Biochemist: The target is a gamma-butyrobetaine hydroxylase-like N-terminal domain-containing protein from Gammaproteobacteria.

Target sequence: MQPKTKPTDIILHNQSRTLELLFDNGERFQLPWEYLRVFSPSKEVRARFGKDRILVLDKQDVVLEKIKPIGNYAVKLYFSDGHNSGLYDWRFLYELGINQASYWQEHLDRVAQLDN

Starting nanobody: EVQLVESGGGLVQPGGSLRLSCAASGFPLSGNIWIHWVRRAPGKGEELVARISFDDGSTYYADSVKGRFTISADISKNTAYLQMNSLRVEDTAVYYCARVIVDRYGGLRIIYFDHWGQGTLVTVSS

The predicted pose of the binder on its target:
Amino acid sequence: MQPKTKPTDIILHNQSRTLELLFDNGERFQLPWEYLRVFSPSKEVRARFGKDRILVLDKQDVVLEKIKPIGNYAVKLYFSDGHNSGLYDWRFLYELGINQASYWQEHLDRVAQLDN
Amino acid sequence: EVQLVESGGGLVQPGGSLRLSCAASGFPLSGNIWIHWVRRAPGKGEELVARISFDDGSTYYADSVKGRFTISADISKNTAYLQMNSLRVEDTAVYYCARVIVDRYGGLRIIYFDHWGQGTLVTVSS
Repeated sequence: MQPKTKPTDIILHNQSRTLELLFDNGERFQLPWEYLRVFSPSKEVRARFGKDRILVLDKQDVVLEKIKPIGNYAVKLYFSDGHNSGLYDWRFLYELGINQASYWQEHLDRVAQLDN
Repeated sequence: EVQLVESGGGLVQPGGSLRLSCAASGFPLSGNIWIHWVRRAPGKGEELVARISFDDGSTYYADSVKGRFTISADISKNTAYLQMNSLRVEDTAVYYCARVIVDRYGGLRIIYFDHWGQGTLVTVSS
């Protein structure tokens, strides 16, 4: 059984437009704000009918404005486009960190398919 | 309006010394504020050099500068300093100071690097 991991530091980097996560197991991730917005766990983004996640477009310029802790298990992220309905629990943030390259490539592939 | 203005950079020979200043305006150096000195060398990413925390007075130094660099502040002048001694060629970089706001929630820190100065160039060469 793997131990439950949680962040010790969440660092907002305005210059690089990234959120840095340091977890208590020593893992460190650098997550672009756009990536966090595209993969928001909110109901507006998740497909309700068992389909793929809603394809979120045109968020390359989005700003992460505010980070609000919710209890001791999650943060709510406030984006400049008004999106603030995603609850990013520690397990999901870790998942986003571990799968960053593959998830982002899947997003780019889906975007490329729309251009065709 | 929040501003950070670095000064004190220049050309110096190996083994020499420089003192960098980071003049802050628009906010006091107090409370949950940290000041970071960060450097960017040609072809390299950013390196945290030193930090001073105004909530508890603690300091941090990168291993590469420990024992040679000292971070300090003069609260009455609202200015942070980086004293750099025994300078080496590899210390050549643009040095930035950054304002960092730290919010604490139990064992979690939420850290905002929200303002940066324009940087001051330090060149160490013979």

Structural biologist: All structures and outcomes here are computed rather than measured, with each effect judged by comparing scores of predicted interfaces.

Biochemist: Numbering each chain sequentially, what do Ser30Lys and Phe113Ile do in the nanobody?

Structural biologist: Ser30, in CDR1, has no stable contact; Phe113, in CDR3, touches target Ile11 and His13 and hydrogen-bonds to Leu12, backbone to backbone. The modelled interface improves, making this mutant the parent sequence. Lys30 stays free and Ile113 keeps only target Ile11, so contacts don't explain the gain.

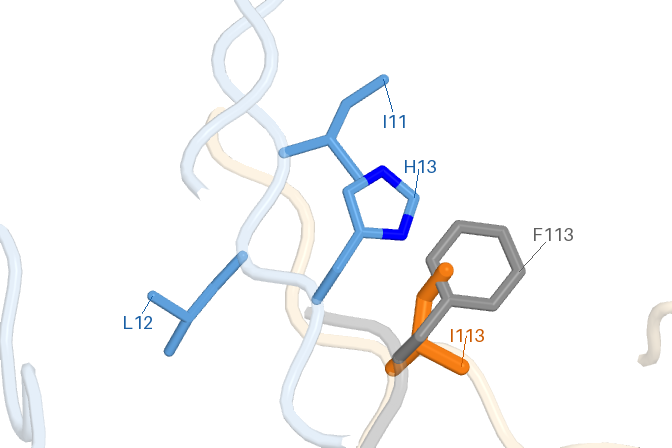
Phe113Ile beside target Ile11, Leu12 and His13, with the old side chain gray, the new orange and target residues blue. In every panel, a dashed line is a polar contact in that particular model; the discussion ignores those that don't recur across predictions.

Biochemist: What about Leu108Arg, Ile111Tyr and Ile113Tyr in CDR3?

Structural biologist: Leu108 rests against target Pro7 through Ile10 and Trp90; both isoleucines touch target Ile11. This is predicted to weaken binding greatly. No reliable pose emerges, perhaps because charge and bulk disrupt largely nonpolar packing.

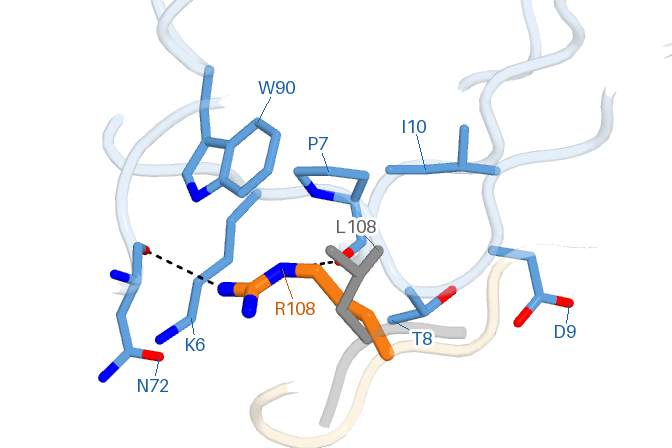
Leu108Arg near target Pro7, Ile10 and Trp90.

Biochemist: And Trp34Gln, Asp55Gly and Arg104Tyr, one in each CDR?

Structural biologist: None of the original residues consistently touches the target. The mutant is superior by the score and becomes the parent sequence. The new residues make no lasting contact either. Binder Arg109 gains packing against target Asp9, suggesting an indirect effect.

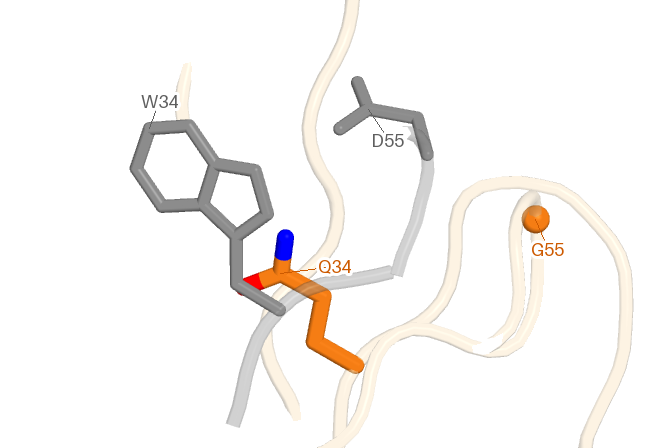
Trp34Gln and Asp55Gly, with no target residue close enough to draw.

Biochemist: How do Ile110Met, Tyr112Met and Ile113Met fare?

Structural biologist: Ile110 touches target Ile67 and Pro69, Tyr112 meets Leu12 and Ile67, hydrogen-bonding to the latter's backbone, and Ile113 touches Ile11. The modelled interface deteriorates sharply. Met110 keeps both partners, but Met112 loses target Ile67 and Met113 loses Ile11. Flexible methionines probably fit less snugly, and they lack tyrosine's hydroxyl.

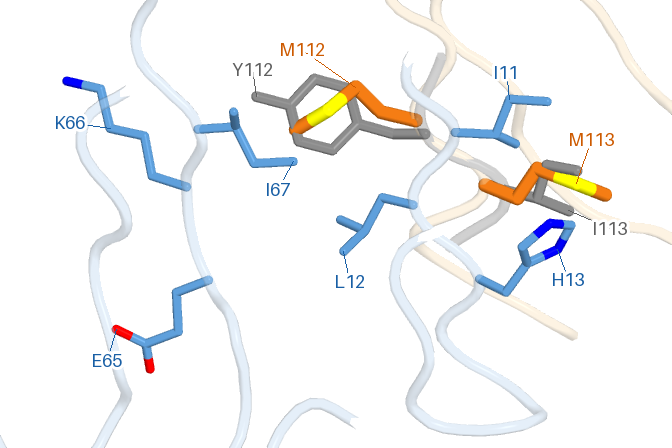
Ile113Met and Tyr112Met near target Ile11, Leu12 and Ile67.

Biochemist: What of Asp103Tyr, Leu108Phe and Ile113Val?

Structural biologist: Asp103 has no regular partner, Leu108 occupies the target's Ile10 and Trp90 patch, and Ile113 touches target Ile11. These replacements are predicted to strengthen binding and are carried forward. Phe108 trades target Pro7 and Asp9 for Pro69, Val113 keeps only backbone bonds to target Leu12 and Asn14, and Tyr103 stays free. The phenyl ring may fill the patch better, though its contribution isn't isolated.

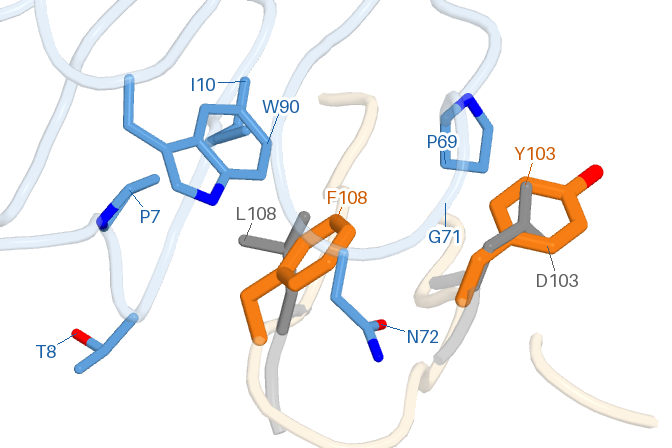
Leu108Phe and Asp103Tyr, with target Ile10, Pro69 and Trp90.

Biochemist: What happens with Gln34Tyr, Phe108Leu and Val113Phe?

Structural biologist: Gln34 lacks stable contacts, Phe108 reaches target Pro69, and Val113 bonds through its backbone. The mutant is inferior by the score. Tyr34 stays free, Leu108 loses target Pro69, and Phe113 adds target Ile11 and His13. That extra packing apparently doesn't compensate.

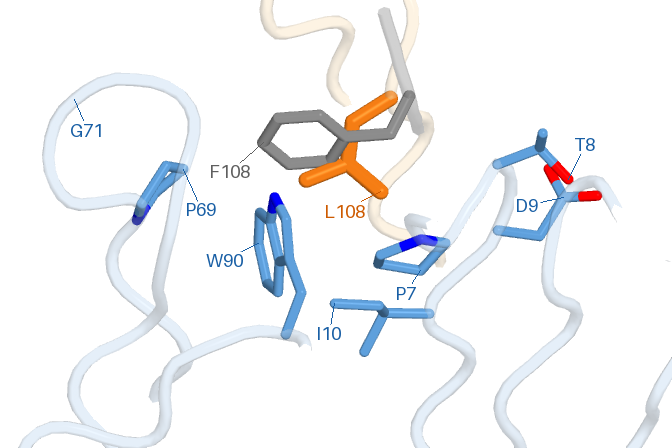
Phe108Leu near target Ile10, Pro69 and Trp90.

Biochemist: And Gly107His, Arg109Asp and Val113Met?

Structural biologist: Gly107 grazes target Pro7 and Thr8, Arg109 forms a salt bridge with target Asp9, and Val113 offers backbone bonds. The modelled interface deteriorates. His107 remains marginal and Met113 reaches target Ile11, but Asp109 puts a negative charge beside target Asp9, so repulsion is a likely cause.

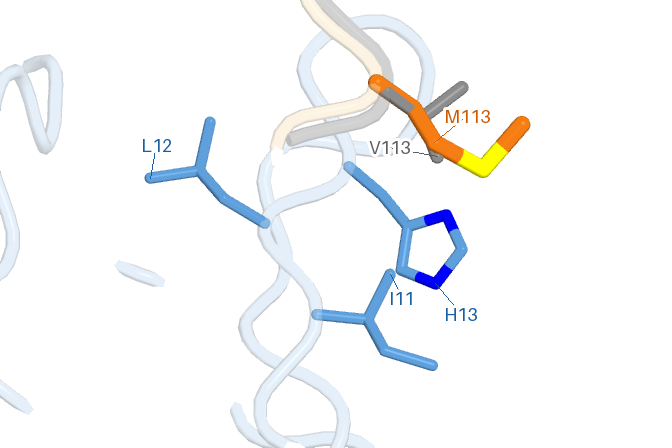
Val113Met beside target Ile11, Leu12 and His13.

Biochemist: How about Tyr105Thr, Val113Leu and Asp114Pro?

Structural biologist: Tyr105 leans on target Pro69, while the backbones of Val113 and Asp114 bond to target Asn14. This is predicted to weaken binding considerably. Thr105 retains its partner and Leu113 adds packing, but Pro114 loses the hydrogen bond and binder Phe108 leaves target Pro69. Proline's rigidity or the missing tyrosine ring may shift the loop.

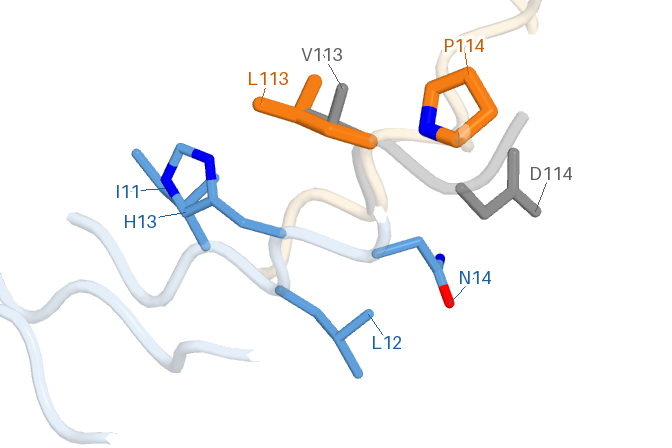
Val113Leu and Asp114Pro beside target Ile11, His13 and Asn14.

Biochemist: What do Phe108Asn and Arg109Tyr do?

Structural biologist: Phe108 nestles among target Thr8, Ile10, Pro69 and Trp90, and Arg109 pairs with target Asp9. The mutant is far inferior by the score. The nanobody cannot be placed with confidence, plausibly because a hydrophobic anchor and a salt bridge disappear together.

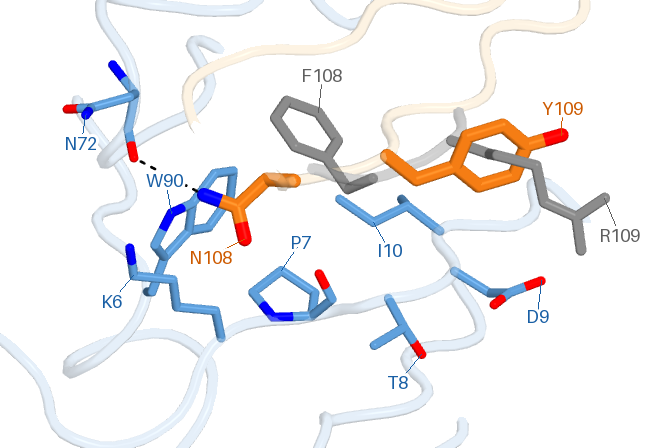
Phe108Asn and Arg109Tyr near target Asp9, Ile10 and Trp90.

Biochemist: And Ile110Met, Ile111Val and Val113His?

Structural biologist: Ile110 touches target Ile67 and Pro69, Ile111 covers Asp9 and Ile11, and Val113 makes backbone bonds. The modelled interface deteriorates. Met110 swaps target Pro69 for Ile10, Val111 loses Asp9, and His113 gains His13. Binder Tyr112 also loses its hydrogen bond, suggesting a poorer fit around target Ile67.

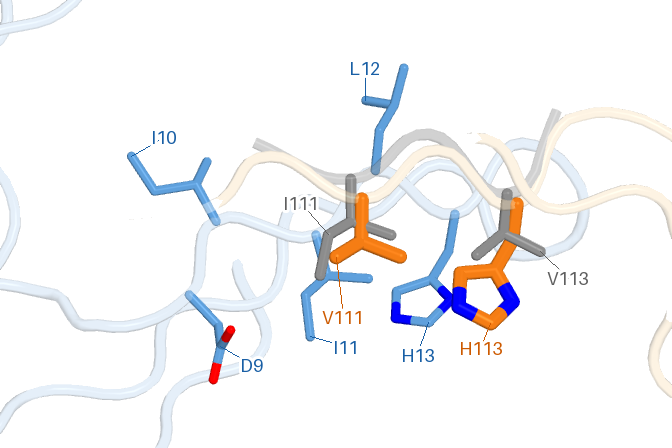
Ile111Val and Val113His beside target Asp9, Ile11 and His13.

Biochemist: What about Tyr105Phe, Ile110Trp and Tyr112Val?

Structural biologist: Tyr105 and Ile110 share target Pro69; Tyr112 touches target Leu12 and bonds to Ile67's backbone. These are predicted to weaken binding greatly. Phe105 keeps its contact, Trp110 moves from target Pro69 to Ile10, and Val112 retains only Leu12. The lost hydrogen bond and tryptophan's bulk may both matter.

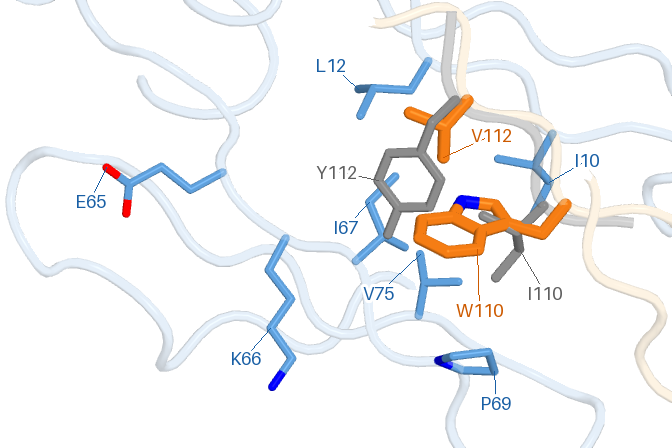
Ile110Trp and Tyr112Val near target Ile10, Leu12 and Ile67.

Biochemist: How do Tyr105Trp and Phe108Leu compare?

Structural biologist: Both original rings touch target Pro69. The score is essentially unchanged, so the parent sequence stays. Leu108 exchanges target Pro69 for Pro7 and Asp9, while Trp105 adds a hydrogen bond to target Gly71's backbone. The effects may cancel.

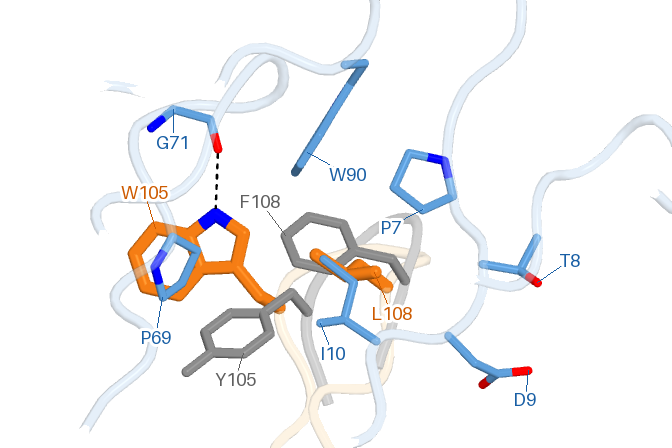
Phe108Leu and Tyr105Trp near target Pro69, Gly71 and Trp90.

Biochemist: And Arg109Thr, Val113Ile and Asp114Glu?

Structural biologist: Arg109 pairs with target Asp9; the other two bond to target Asn14. This mutant is inferior by the score. Backbone bonds persist and Ile113 adds target Ile11, leaving the salt bridge that Thr109 cannot make as the likeliest explanation.

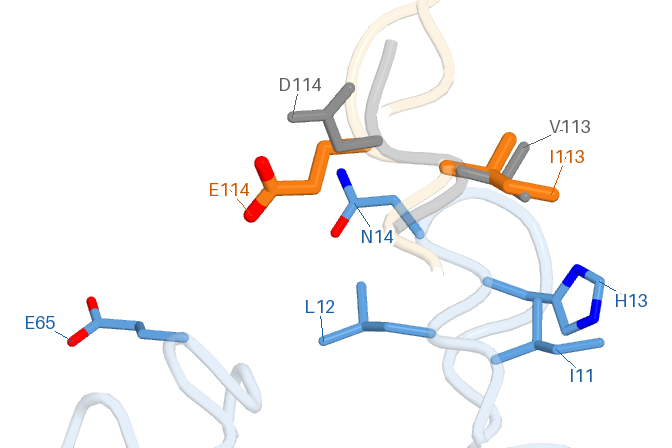
Val113Ile and Asp114Glu near target Ile11, His13 and Asn14.

Biochemist: What of Leu29Phe, Phe108Leu and Val113Phe?

Structural biologist: Leu29, in CDR1, has no regular partner, Phe108 reaches target Pro69, and Val113 uses only its backbone. The modelled interface deteriorates. Phe29 stays free, Leu108 loses target Pro69, and Phe113 meets target Ile11 and His13. Both mutants pairing Phe108Leu with Val113Phe fall behind, which suggests that combination is responsible.

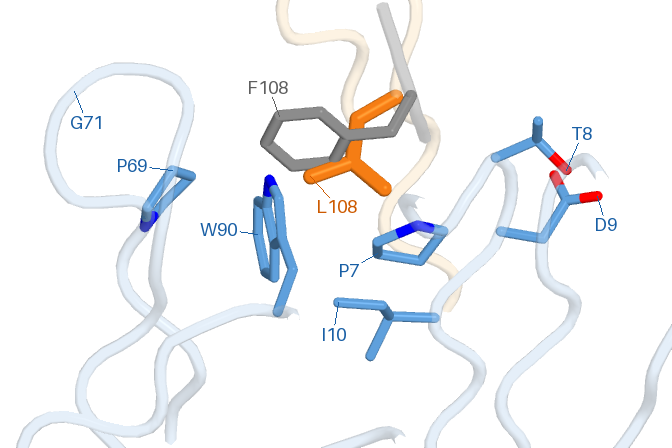
Phe108Leu among target Pro7, Pro69 and Trp90.

Biochemist: What happens with Arg109Phe and Ile111Asn?

Structural biologist: Both original residues contact target Asp9, and Ile111 also covers target Ile11. The pair is predicted to weaken binding. Phe109 lies against target Asp9, Asn111 adds a bond to target Ile10's backbone, and binder Asp114 loses its hydrogen bond. Losing charge pairing and hydrophobic surface probably outweighs the new bond.

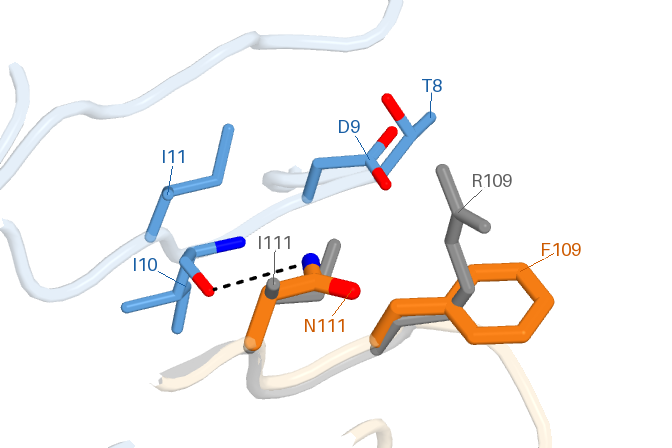
Ile111Asn and Arg109Phe beside target Asp9, Ile10 and Ile11.

Biochemist: And Tyr105Ile with Phe108Thr?

Structural biologist: Both rings meet target Pro69, with Phe108 also reaching Trp90. The modelled interface deteriorates markedly. Ile105 adds target Asn72, but Thr108 contacts only target Pro7 and Ile10, and binder Ile110, Ile111 and Val113 all lose interactions. Threonine seems too small and polar to anchor the loop, though Ile105 may contribute.

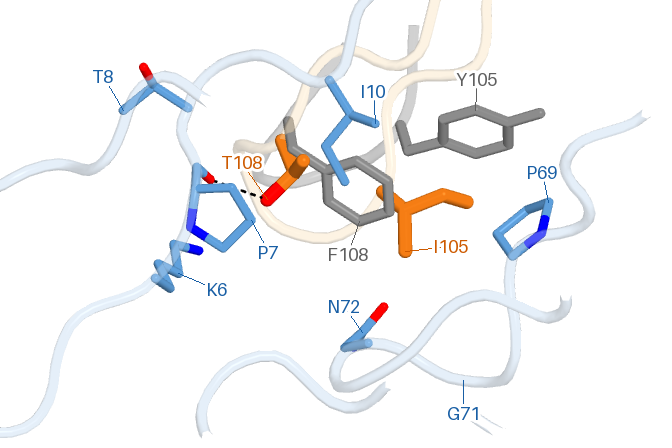
Phe108Thr and Tyr105Ile near target Pro7, Ile10, Pro69 and Asn72.

Biochemist: Which sequence ranks highest overall?

Structural biologist: The one carrying Ser30Lys, Trp34Gln, Asp55Gly, Asp103Tyr, Arg104Tyr, Leu108Phe and Phe113Val, which is far superior to the start by the score and has a confidently predicted interface.

Its sequence: EVQLVESGGGLVQPGGSLRLSCAASGFPLKGNIQIHWVRRAPGKGEELVARISFGDGSTYYADSVKGRFTISADISKNTAYLQMNSLRVEDTAVYYCARVIVYYYGGFRIIYVDHWGQGTLVTVSS

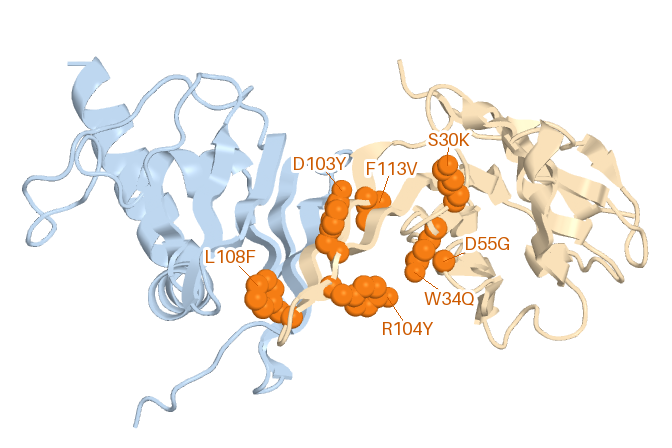
The final complex, with the target pale blue, the binder pale orange and side chains differing from the start as orange spheres.

Biochemist: So what does this target want from a binder?

Structural biologist: The predictions favor a CDR3 whose backbone at positions 109, 111 and 113 pairs with the target strand, from Thr8 to the adjoining Asn14. Because replacements come in groups, side-chain preferences are inferences. On the binder, they point to phenylalanine or possibly leucine at 108 for the target's Trp90 patch, arginine at 109 opposite Asp9, isoleucines at 110 and 111 for nonpolar packing, and tyrosine at 112 to reach Ile67's backbone. An aromatic ring at 105 and a compact valine at 113 also appear suitable. The predictions disfavor polar or charged residues at 108, losing the positive charge at 109 or the tyrosine at 112, and probably large rings at 113 or proline at 114.